Designing a Nanobody Surface for a Helical Site on a MazG-Like Protein

A protein surface built from packed helices poses a mixed chemical problem. Its exposed ridges offer greasy side chains that reward burial, but charged residues sit among them, and each charge must be matched, avoided or left in water. The target here is the putative catalytic core domain of a MazG-type NTP pyrophosphohydrolase from Clostridium butyricum, a family that hydrolyses nucleoside triphosphates. The binder is a nanobody, a single antibody domain that makes contact mainly through three loops, CDR1 to CDR3. Nothing was measured in a laboratory: structures and outcomes alike are computed, each effect being called from a structure prediction model's own rating of the interface.

Residues are numbered sequentially along each chain as shown.

Target sequence: MGFEFKKNDLEIKIAGNVFPIDYNEDFQNRCLEFSKKTMAMAEEIGNSSNDAEAVSKTCKYCKEATNTLLGDEKASEKIFANRQEKLTDCIDVISYIFEEVERYKNTEVNKIKNFAKKHTNSNNPQNRQQKRYGKKNR

Starting binder sequence: QVQLQESGGGLVQPGGSLRLSCAASGSTSRIFAMGWYRQPPGKQREWVATILKYGFDFYADSVKGRFAISRDNAKNTVYLQMNDLKPEDTAVYYCNALEFFRPSWGQGTQVTVSS

Here is the predicted structure of the unmutated complex.
Amino acid sequence: MGFEFKKNDLEIKIAGNVFPIDYNEDFQNRCLEFSKKTMAMAEEIGNSSNDAEAVSKTCKYCKEATNTLLGDEKASEKIFANRQEKLTDCIDVISYIFEEVERYKNTEVNKIKNFAKKHTNSNNPQNRQQKRYGKKNR
Amino acid sequence: QVQLQESGGGLVQPGGSLRLSCAASGSTSRIFAMGWYRQPPGKQREWVATILKYGFDFYADSVKGRFAISRDNAKNTVYLQMNDLKPEDTAVYYCNALEFFRPSWGQGTQVTVSS
């Protein structure tokens, strides 16, 4: 069995569910959409007539944001299937998604750094004979 | 409540560079995004760049390749490096920070690009 491509860049696991994510332009655009919608929804929530309305709007937004970020219209339904939703739980889910994406990014950056170190450092076959002379005419 | 303090604006010649800073203070642990908007003279405020807490960065088309946003998490500070500045970049630049449903704004810092 030879080389096989990964099915997805990462999998985000929440409450026993698995959400595959490809770290591509579409995902990055969903993250930008999230940030812009947060700006717009903050004003709408601030215009609520009472605390219960504000909480209700915030929970609705959090569920929509979760579905958008995970690319699954039923993600929040799956995540909260057998539990009563709390606002803090919805916020924690969004924070976790971004933490997992950051971990993936950092792992990929570290692979690049480790590759560069390996090729610049130590296993040069010529380390017995260090050439001081090769740059006379440069 | 989050308070934002901007700095780094000024007068610069076309082709020059400036670095804007925005320090966030107060209850900063719930900030998910910080960014920059600008208001050119006589025009509406427009989006410039956004950085999410965990490192995603996004730019308006007009500044891609010239501007870079970055964040120092230890200082709760974001920076906007502005290179190859043009007269149309003249504006008051505003920093903002987003808690999940609550935006905060700085007071603005003037950037003037003049021949």
């Amino acid at each position: 069995m030879g080389f096989e491509f990964k099915k997805n860049d990462l999998e985000i696991k929440i409450a026993g569910n698995v959400f595959p994510i490809d770290y591509n332009e579409d995902f990055q655009n969903r993250c930008l959409e999230f940030s812009k919608k947060t700006m717009a929804m903050a004003e709408e929530i601030g215009n609520s007539s009472n605390d219960a309305e504000a909480v209700s709007k915030t929970c609705k937004y959090c569920k929509e944001a979760t579905n958008t970020l995970l690319g699954d219209e039923k993600a929040s339904e799956k995540i909260f299937a057998n539990r009563q939703e709390k606002l803090t739980d919805c916020i924690d889910v969004i924070s976790y998604i971004f933490e997992e994406v950051e971990r993936y990014k950092n792992t990929e950056v570290n692979k690049i750094k480790n590759f560069a170190k390996k090729h610049t450092n130590s296993n040069n076959p010529q380390n017995r004979q260090q050439k001081r002379y090769g740059k006379k005419n440069r | 409540q989050v308070q934002l303090q901007e700095s780094g604006g000024g007068l610069v010649q076309p082709g020059g560079s400036l670095r804007l800073s925005c320090a966030a203070s107060g209850s900063t642990s719930r900030i998910f995004a910080m960014g920059w908007y600008r208001q050119p003279p006589g025009k509406q405020r427009e989006w410039v760049a956004t950085i999410l807490k965990y490192g995603f960065d996004f730019y308006a088309d007009s500044v891609k390749g010239r501007f870079a946003i970055s964040r120092d998490n230890a200082k709760n500070t974001v920076y906007l490096q502005m290179n190859d500045l043009k007269p149309e970049d003249t504006a008051v630049y505003y920093c903002n920070a987003l808690e999940f449903f609550r935006p905060s704004w700085g007071q603005g810092t003037q950037v003037t690009v003049s021949s």

In the starting model, three regions of the binder met the target. In CDR2, Y54 lay against target F98, E99 and E102, F56 against Y23, F27, Q28, C31 and K105, and F58 against Q28 and L32. In CDR3, F100 reached F34, Y61, C62, I91 and I94, while L98 and P103 met M39. The framework residues W47 and W105 contributed at the edges. Each candidate below was compared with the parent sequence, meaning the best design so far.

The first candidate carried K53R/Y54F, two neighbouring replacements in CDR2. For binding, the predicted advantage went to the candidate over the parent sequence. K53 had made no steady contact, whereas R53 formed a salt bridge with target E102. F54 gave up E99 but gained F27, C31 and V101, kept F98 and E102, and made a backbone hydrogen bond to K105. Arginine's positive charge suits a glutamate, and a phenyl ring without a hydroxyl suits greasy neighbours; the two effects cannot be separated here. Both replacements were carried forward.

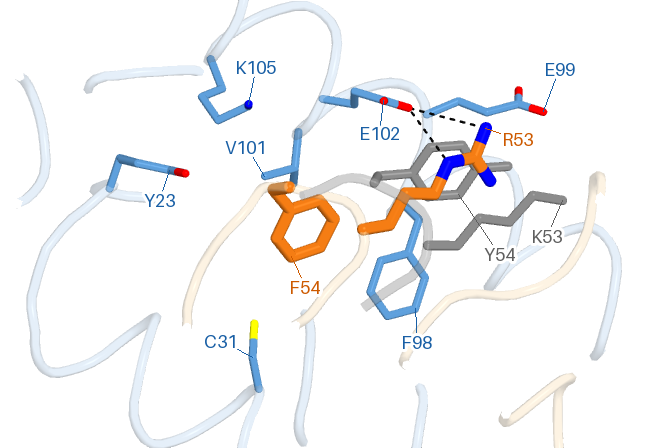
K53R/Y54F beside target residues C31, F98, V101, E102 and K105, with the old side chains gray, the new ones orange and the target blue. Each close-up shows one of several predicted models, with close polar atoms joined by dashes; the text counts only contacts that most of the models share.

The next candidate was R53Y. Benchmarked against the parent sequence, it was predicted to rank lower for binding. Y53 still touched E102 and hydrogen-bonded to it, but the salt bridge was gone, as was the backbone bond from F54 to K105. A neutral tyrosine cannot balance the glutamate's charge, which probably contributed to the loss. R53 was retained.

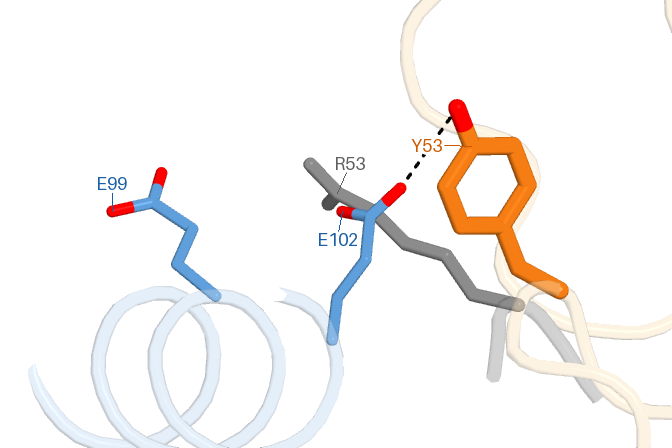
R53Y beside target residues E99 and E102.

F101D then placed an acid in CDR3. In comparison to the parent sequence, the candidate showed no predicted change in affinity for the target. F101 had rested against T38, M41, T58, Y61 and C62; D101 met only I91. Nearby side chains shifted too, with F32 and L98 reaching S35. The contacts do not explain why so large a local loss carried no predicted cost. The parent sequence stood.

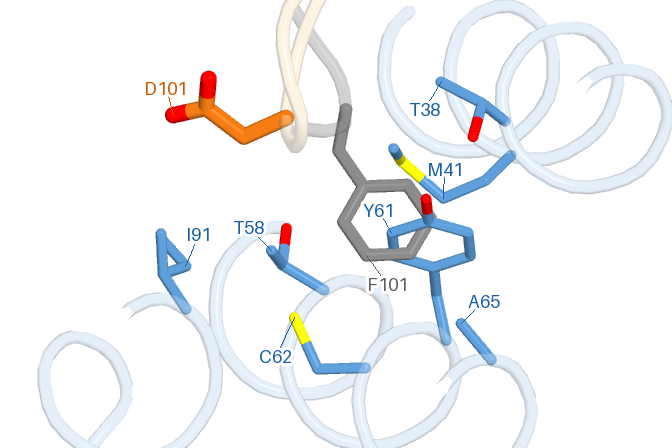
F101D beside target residues T38, M41, T58, Y61, C62 and I91.

F100G removed a whole side chain from the neighbouring CDR3 position. Candidate and parent sequence were predicted to tie for binding. F100 had covered F34, C62, A65, I91 and I94, while G100 merely grazed T38. F101 picked up A65, a small recovery that does not obviously account for the tie. F100 was kept.

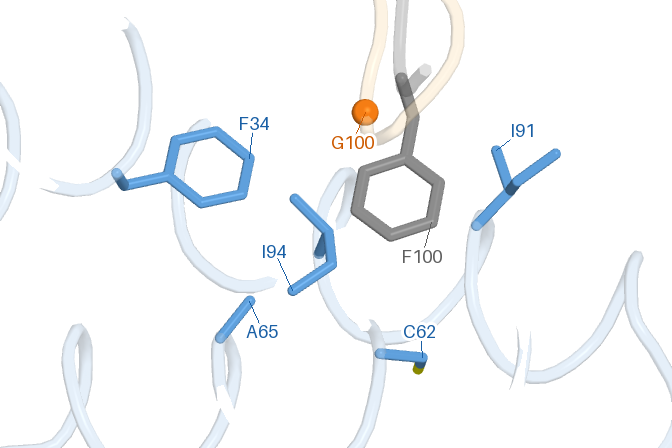
F100G beside target residues F34, C62, A65, I91 and I94.

F54Y/D57Q changed two CDR2 positions together. Benchmarked against the parent sequence, this candidate was predicted to rank lower for binding. F54 had been surrounded by F27, C31, F98, V101 and E102, whereas D57 had no steady contact. The model could not place either new side chain with confidence, so the contacts offer no firm explanation. Tyrosine's added hydroxyl may be unwelcome among greasy neighbours, but D57Q could also have contributed. Neither replacement was adopted.

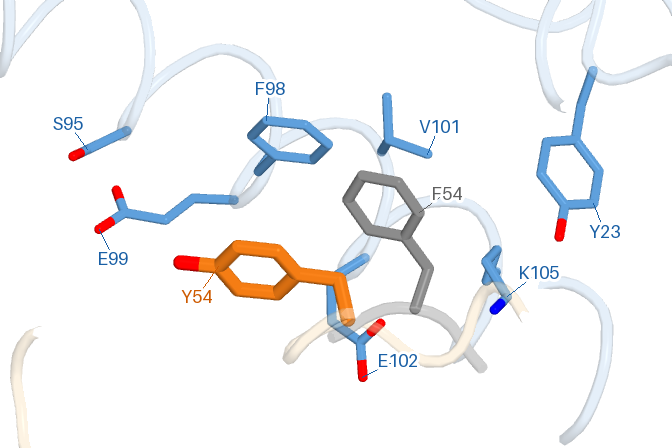
F54Y beside target residues Y23, F98, V101, E102 and K105.

F101N tested a neutral polar side chain in CDR3. In comparison to the parent sequence, it showed no predicted change in affinity for the target. N101 only skimmed M41 and I91, abandoning most of the surface that F101 had covered. L98 gained S35, but F100 lost A65. As with aspartate, the missing contacts did not translate into a predicted penalty, and the model gives no clear reason. F101 remained.

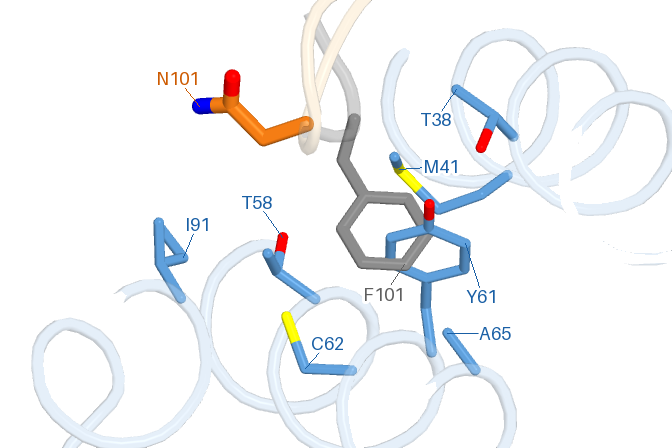
F101N beside target residues T38, M41, T58, Y61, C62 and I91.

F56I exchanged an aromatic ring for a branched aliphatic chain in CDR2. The prediction for binding was a tie with the parent sequence. I56 touched the same four target residues as F56 had: Y23, F27, Q28 and C31. That preserved footprint fits the result, suggesting that an aromatic ring is not essential here. The replacement was not carried forward.

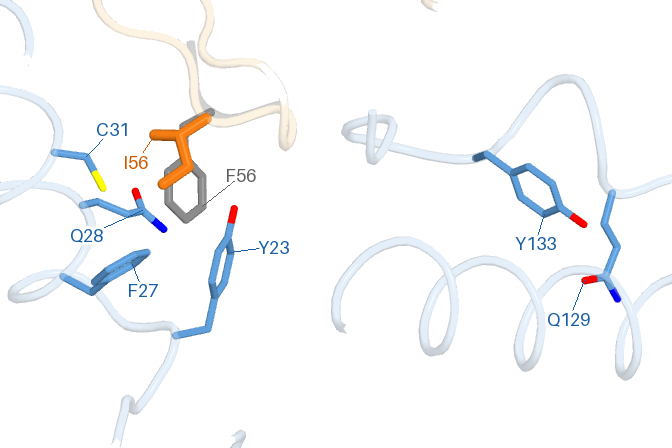
F56I beside target residues Y23, F27, Q28 and C31.

F32I made a similar exchange in CDR1. Benchmarked against the parent sequence, the candidate was predicted to rank higher for binding. I32 kept F34 and F98 but released T38. Around it, F100 moved off F34, C62 and A65 and onto S95, while F101 gained A42. Isoleucine is smaller yet still greasy, so it may fit beside the two target phenylalanines with less crowding, although the contacts alone do not prove this. F32I joined the parent sequence.

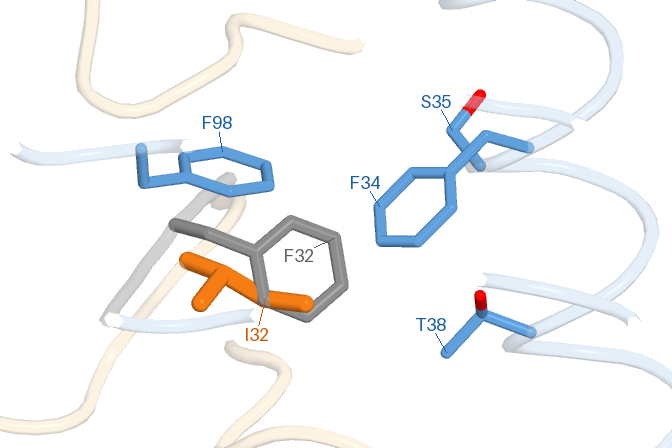
F32I beside target residues F34, S35, T38 and F98.

Y59H/F100L paired a CDR2 replacement with one in CDR3. The predicted binding advantage lay with the parent sequence. Position 59 made no steady contact before or after. L100 kept I91 and I94, lost S95, and gained F34 and C62. A broader set of contacts therefore accompanied a poorer prediction, and the contacts do not explain it. Nor can the loss be assigned to one replacement. Both were dropped.

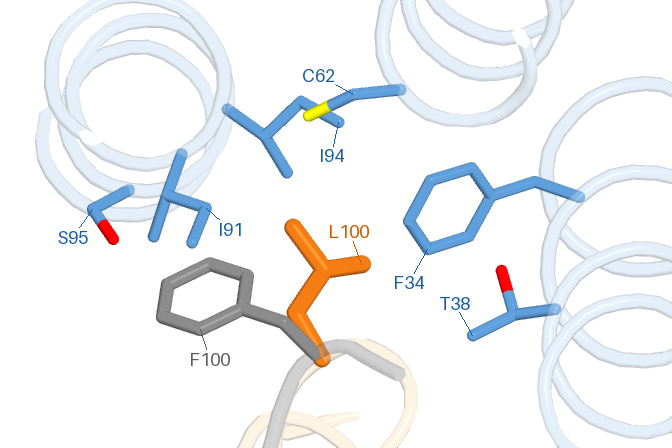
F100L beside target residues F34, C62, I91, I94 and S95.

F54V shortened the central CDR2 side chain. Benchmarked against the parent sequence, it was predicted to rank far lower for binding. V54 held only F98 and V101; contacts with F27, C31 and E102 disappeared, along with the backbone hydrogen bond to K105. Valine is greasy but much smaller than phenylalanine, so it probably leaves this site underfilled. F54 was retained.

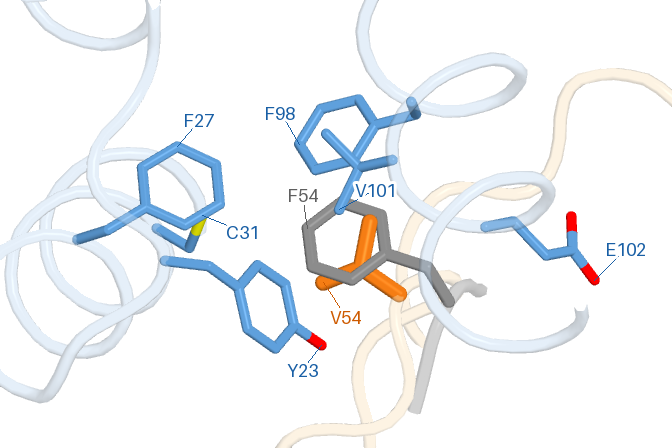
F54V beside target residues F27, C31, F98, V101 and E102.

F100W enlarged the aromatic side chain in CDR3. In comparison to the parent sequence, the candidate showed a predicted loss of affinity for the target. W100 kept I91 and S95 but no longer met I94. The larger ring system may be too bulky to settle as phenylalanine did. F100 stayed in place.

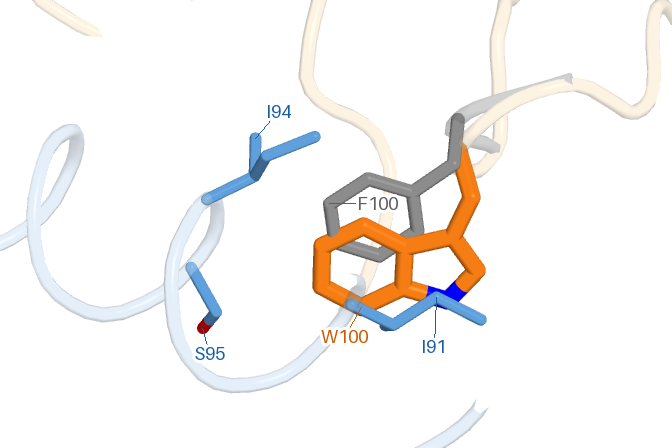
F100W beside target residues I91, I94 and S95.

R53E/F100L combined a charge reversal in CDR2 with a smaller CDR3 side chain. The predicted binding advantage went strongly to the parent sequence. The old salt bridge between R53 and E102 was replaced by two negative charges close together. Binder R30 swung in to form its own salt bridge with E102, while L100 touched F34, I91 and I94. Repulsion between the acids is a likely contributor, but F100L came with it and its share is unknown. Neither was accepted.

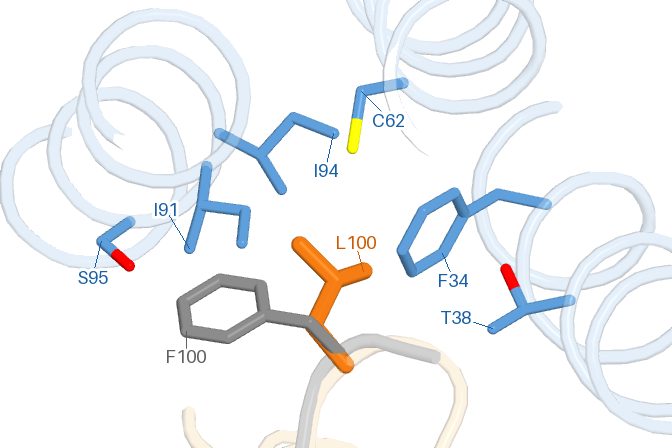
F100L beside target residues F34, C62, I91, I94 and S95.

R102S removed a positive charge from CDR3. Benchmarked against the parent sequence, it was predicted to rank equally for binding. Neither R102 nor S102 made a steady contact with the target, which fits the absence of an effect. R102 was left as it was.

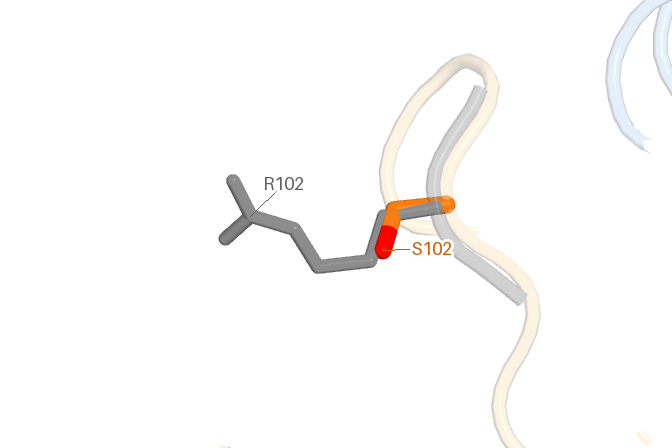
R102S, with no target residue close enough to be drawn.

F56L returned to the CDR2 position where isoleucine had been tried. In comparison to the parent sequence, the candidate showed a predicted gain in affinity for the target. L56 kept Q28 and C31 but gave up Y23 and F27, while neighbouring F54 gained Y23 and R53 lost F98. Leucine's smaller side chain may have made room for F54 to extend its contacts. F56L was carried forward.

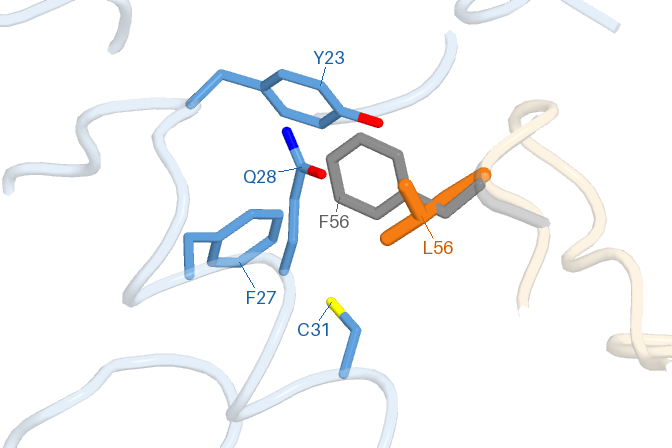
F56L beside target residues Y23, F27, Q28 and C31.

F101L kept CDR3 greasy but removed its ring. For binding, it was predicted to tie with the parent sequence. L101 retained T38, M41, T58 and Y61 and lost A42, I45 and C62; R53 gained packing against E102. The retained greasy contacts are compatible with a tie, though the polar replacements had also tied here. F101 was kept.

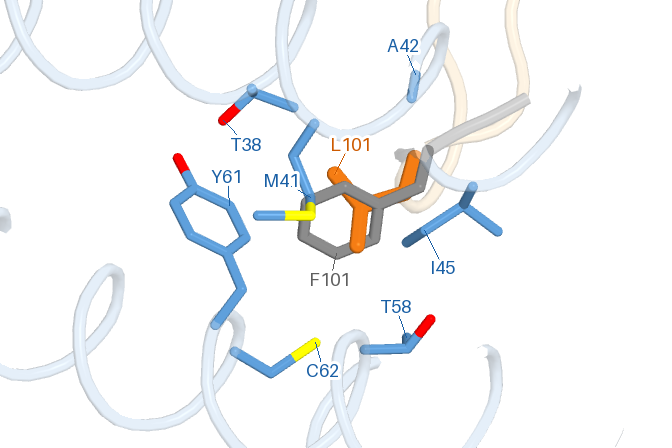
F101L beside target residues T38, M41, A42, I45, T58, Y61 and C62.

F58P altered the last of the CDR2 phenylalanines. Benchmarked against the parent sequence, it was predicted to rank far lower for binding. P58 still touched L32 but lost C31, and F54 lost Y23 while F101 lost A42. Proline's smaller, non-aromatic ring probably covers this greasy patch poorly. F58 was preserved.

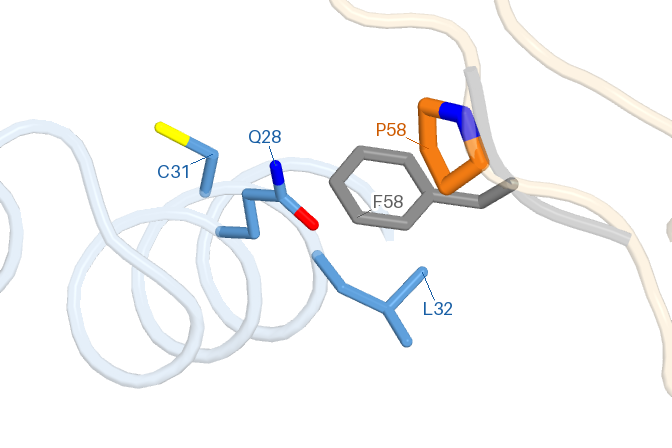
F58P beside target residues Q28, C31 and L32.

R30S trimmed a charged side chain in CDR1. In comparison to the parent sequence, it showed no predicted change in affinity for the target. R30 had only brushed I91, and S30 made no steady contact, so little was there to lose. R30 remained.

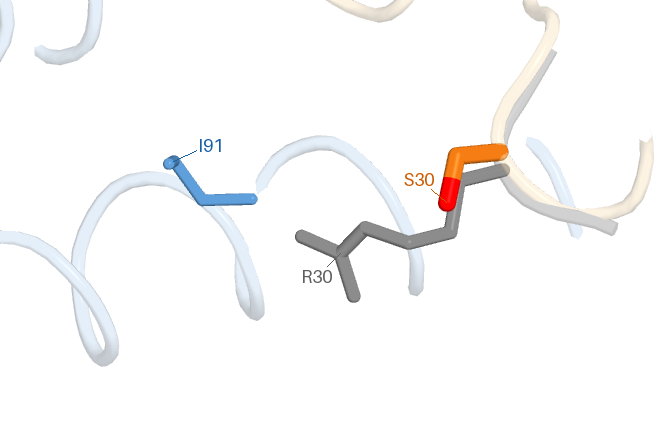
R30S beside target residue I91.

F54H put a more polar ring at the centre of CDR2. The predicted binding advantage lay heavily with the parent sequence. H54 kept Y23, F98, V101 and E102 but lost F27, C31 and the backbone hydrogen bond to K105. Histidine's greater polarity probably suits these greasy neighbours less well. F54 was retained.

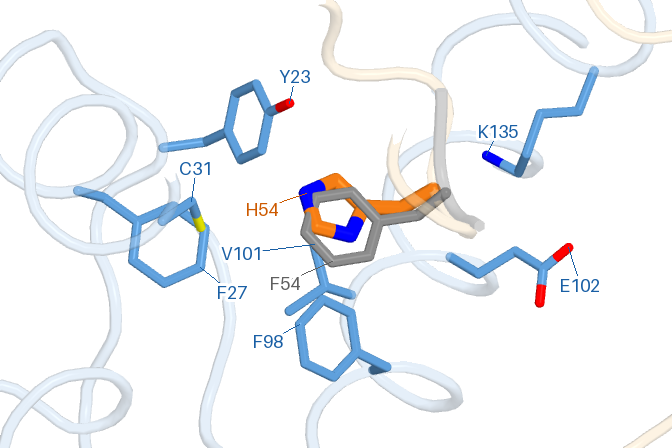
F54H beside target residues Y23, F27, C31, F98, V101 and E102.

The best design overall therefore carried F32I, K53R, Y54F and F56L, and was predicted to bind far better than the starting sequence, with a confidently modelled interface.

Final binder sequence: QVQLQESGGGLVQPGGSLRLSCAASGSTSRIIAMGWYRQPPGKQREWVATILRFGLDFYADSVKGRFAISRDNAKNTVYLQMNDLKPEDTAVYYCNALEFFRPSWGQGTQVTVSS

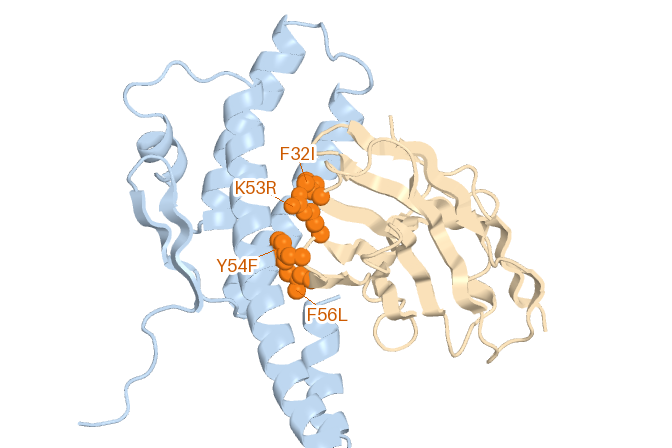
The whole final complex, with the target pale blue, the binder pale orange and the side chains that differ from the start shown as orange spheres.

What, then, does this target want from a binder? The predictions favor a greasy CDR2 centred on phenylalanine at 54, set among target Y23, F27, C31, F98 and V101. Valine and histidine there were each predicted to be far worse, and tyrosine also lost ground, though alongside D57Q. Phenylalanine is likewise favored over proline at 58. At 56, a medium-sized aliphatic side chain suffices: leucine was predicted to help, and isoleucine to match phenylalanine. At 32, isoleucine was favored over phenylalanine.

Position 53 calls for a positive charge facing target E102. Arginine outperformed tyrosine in the predictions, and glutamate is best avoided, although its large loss was shared with F100L. CDR3 is less easily read. At 100, tryptophan was predicted to be worse, while glycine tied in an earlier parent sequence; leucine appeared only in losing pairs, so its own effect is unresolved. Position 101 tolerated aspartate, asparagine and leucine despite its many contacts, a reminder that a crowded contact list does not prove a residue is essential. Positions 30 and 102 accepted serine without predicted cost. L52, L98, P103 and W105 also touch the target in the final model, but they were never varied, so their importance remains untested.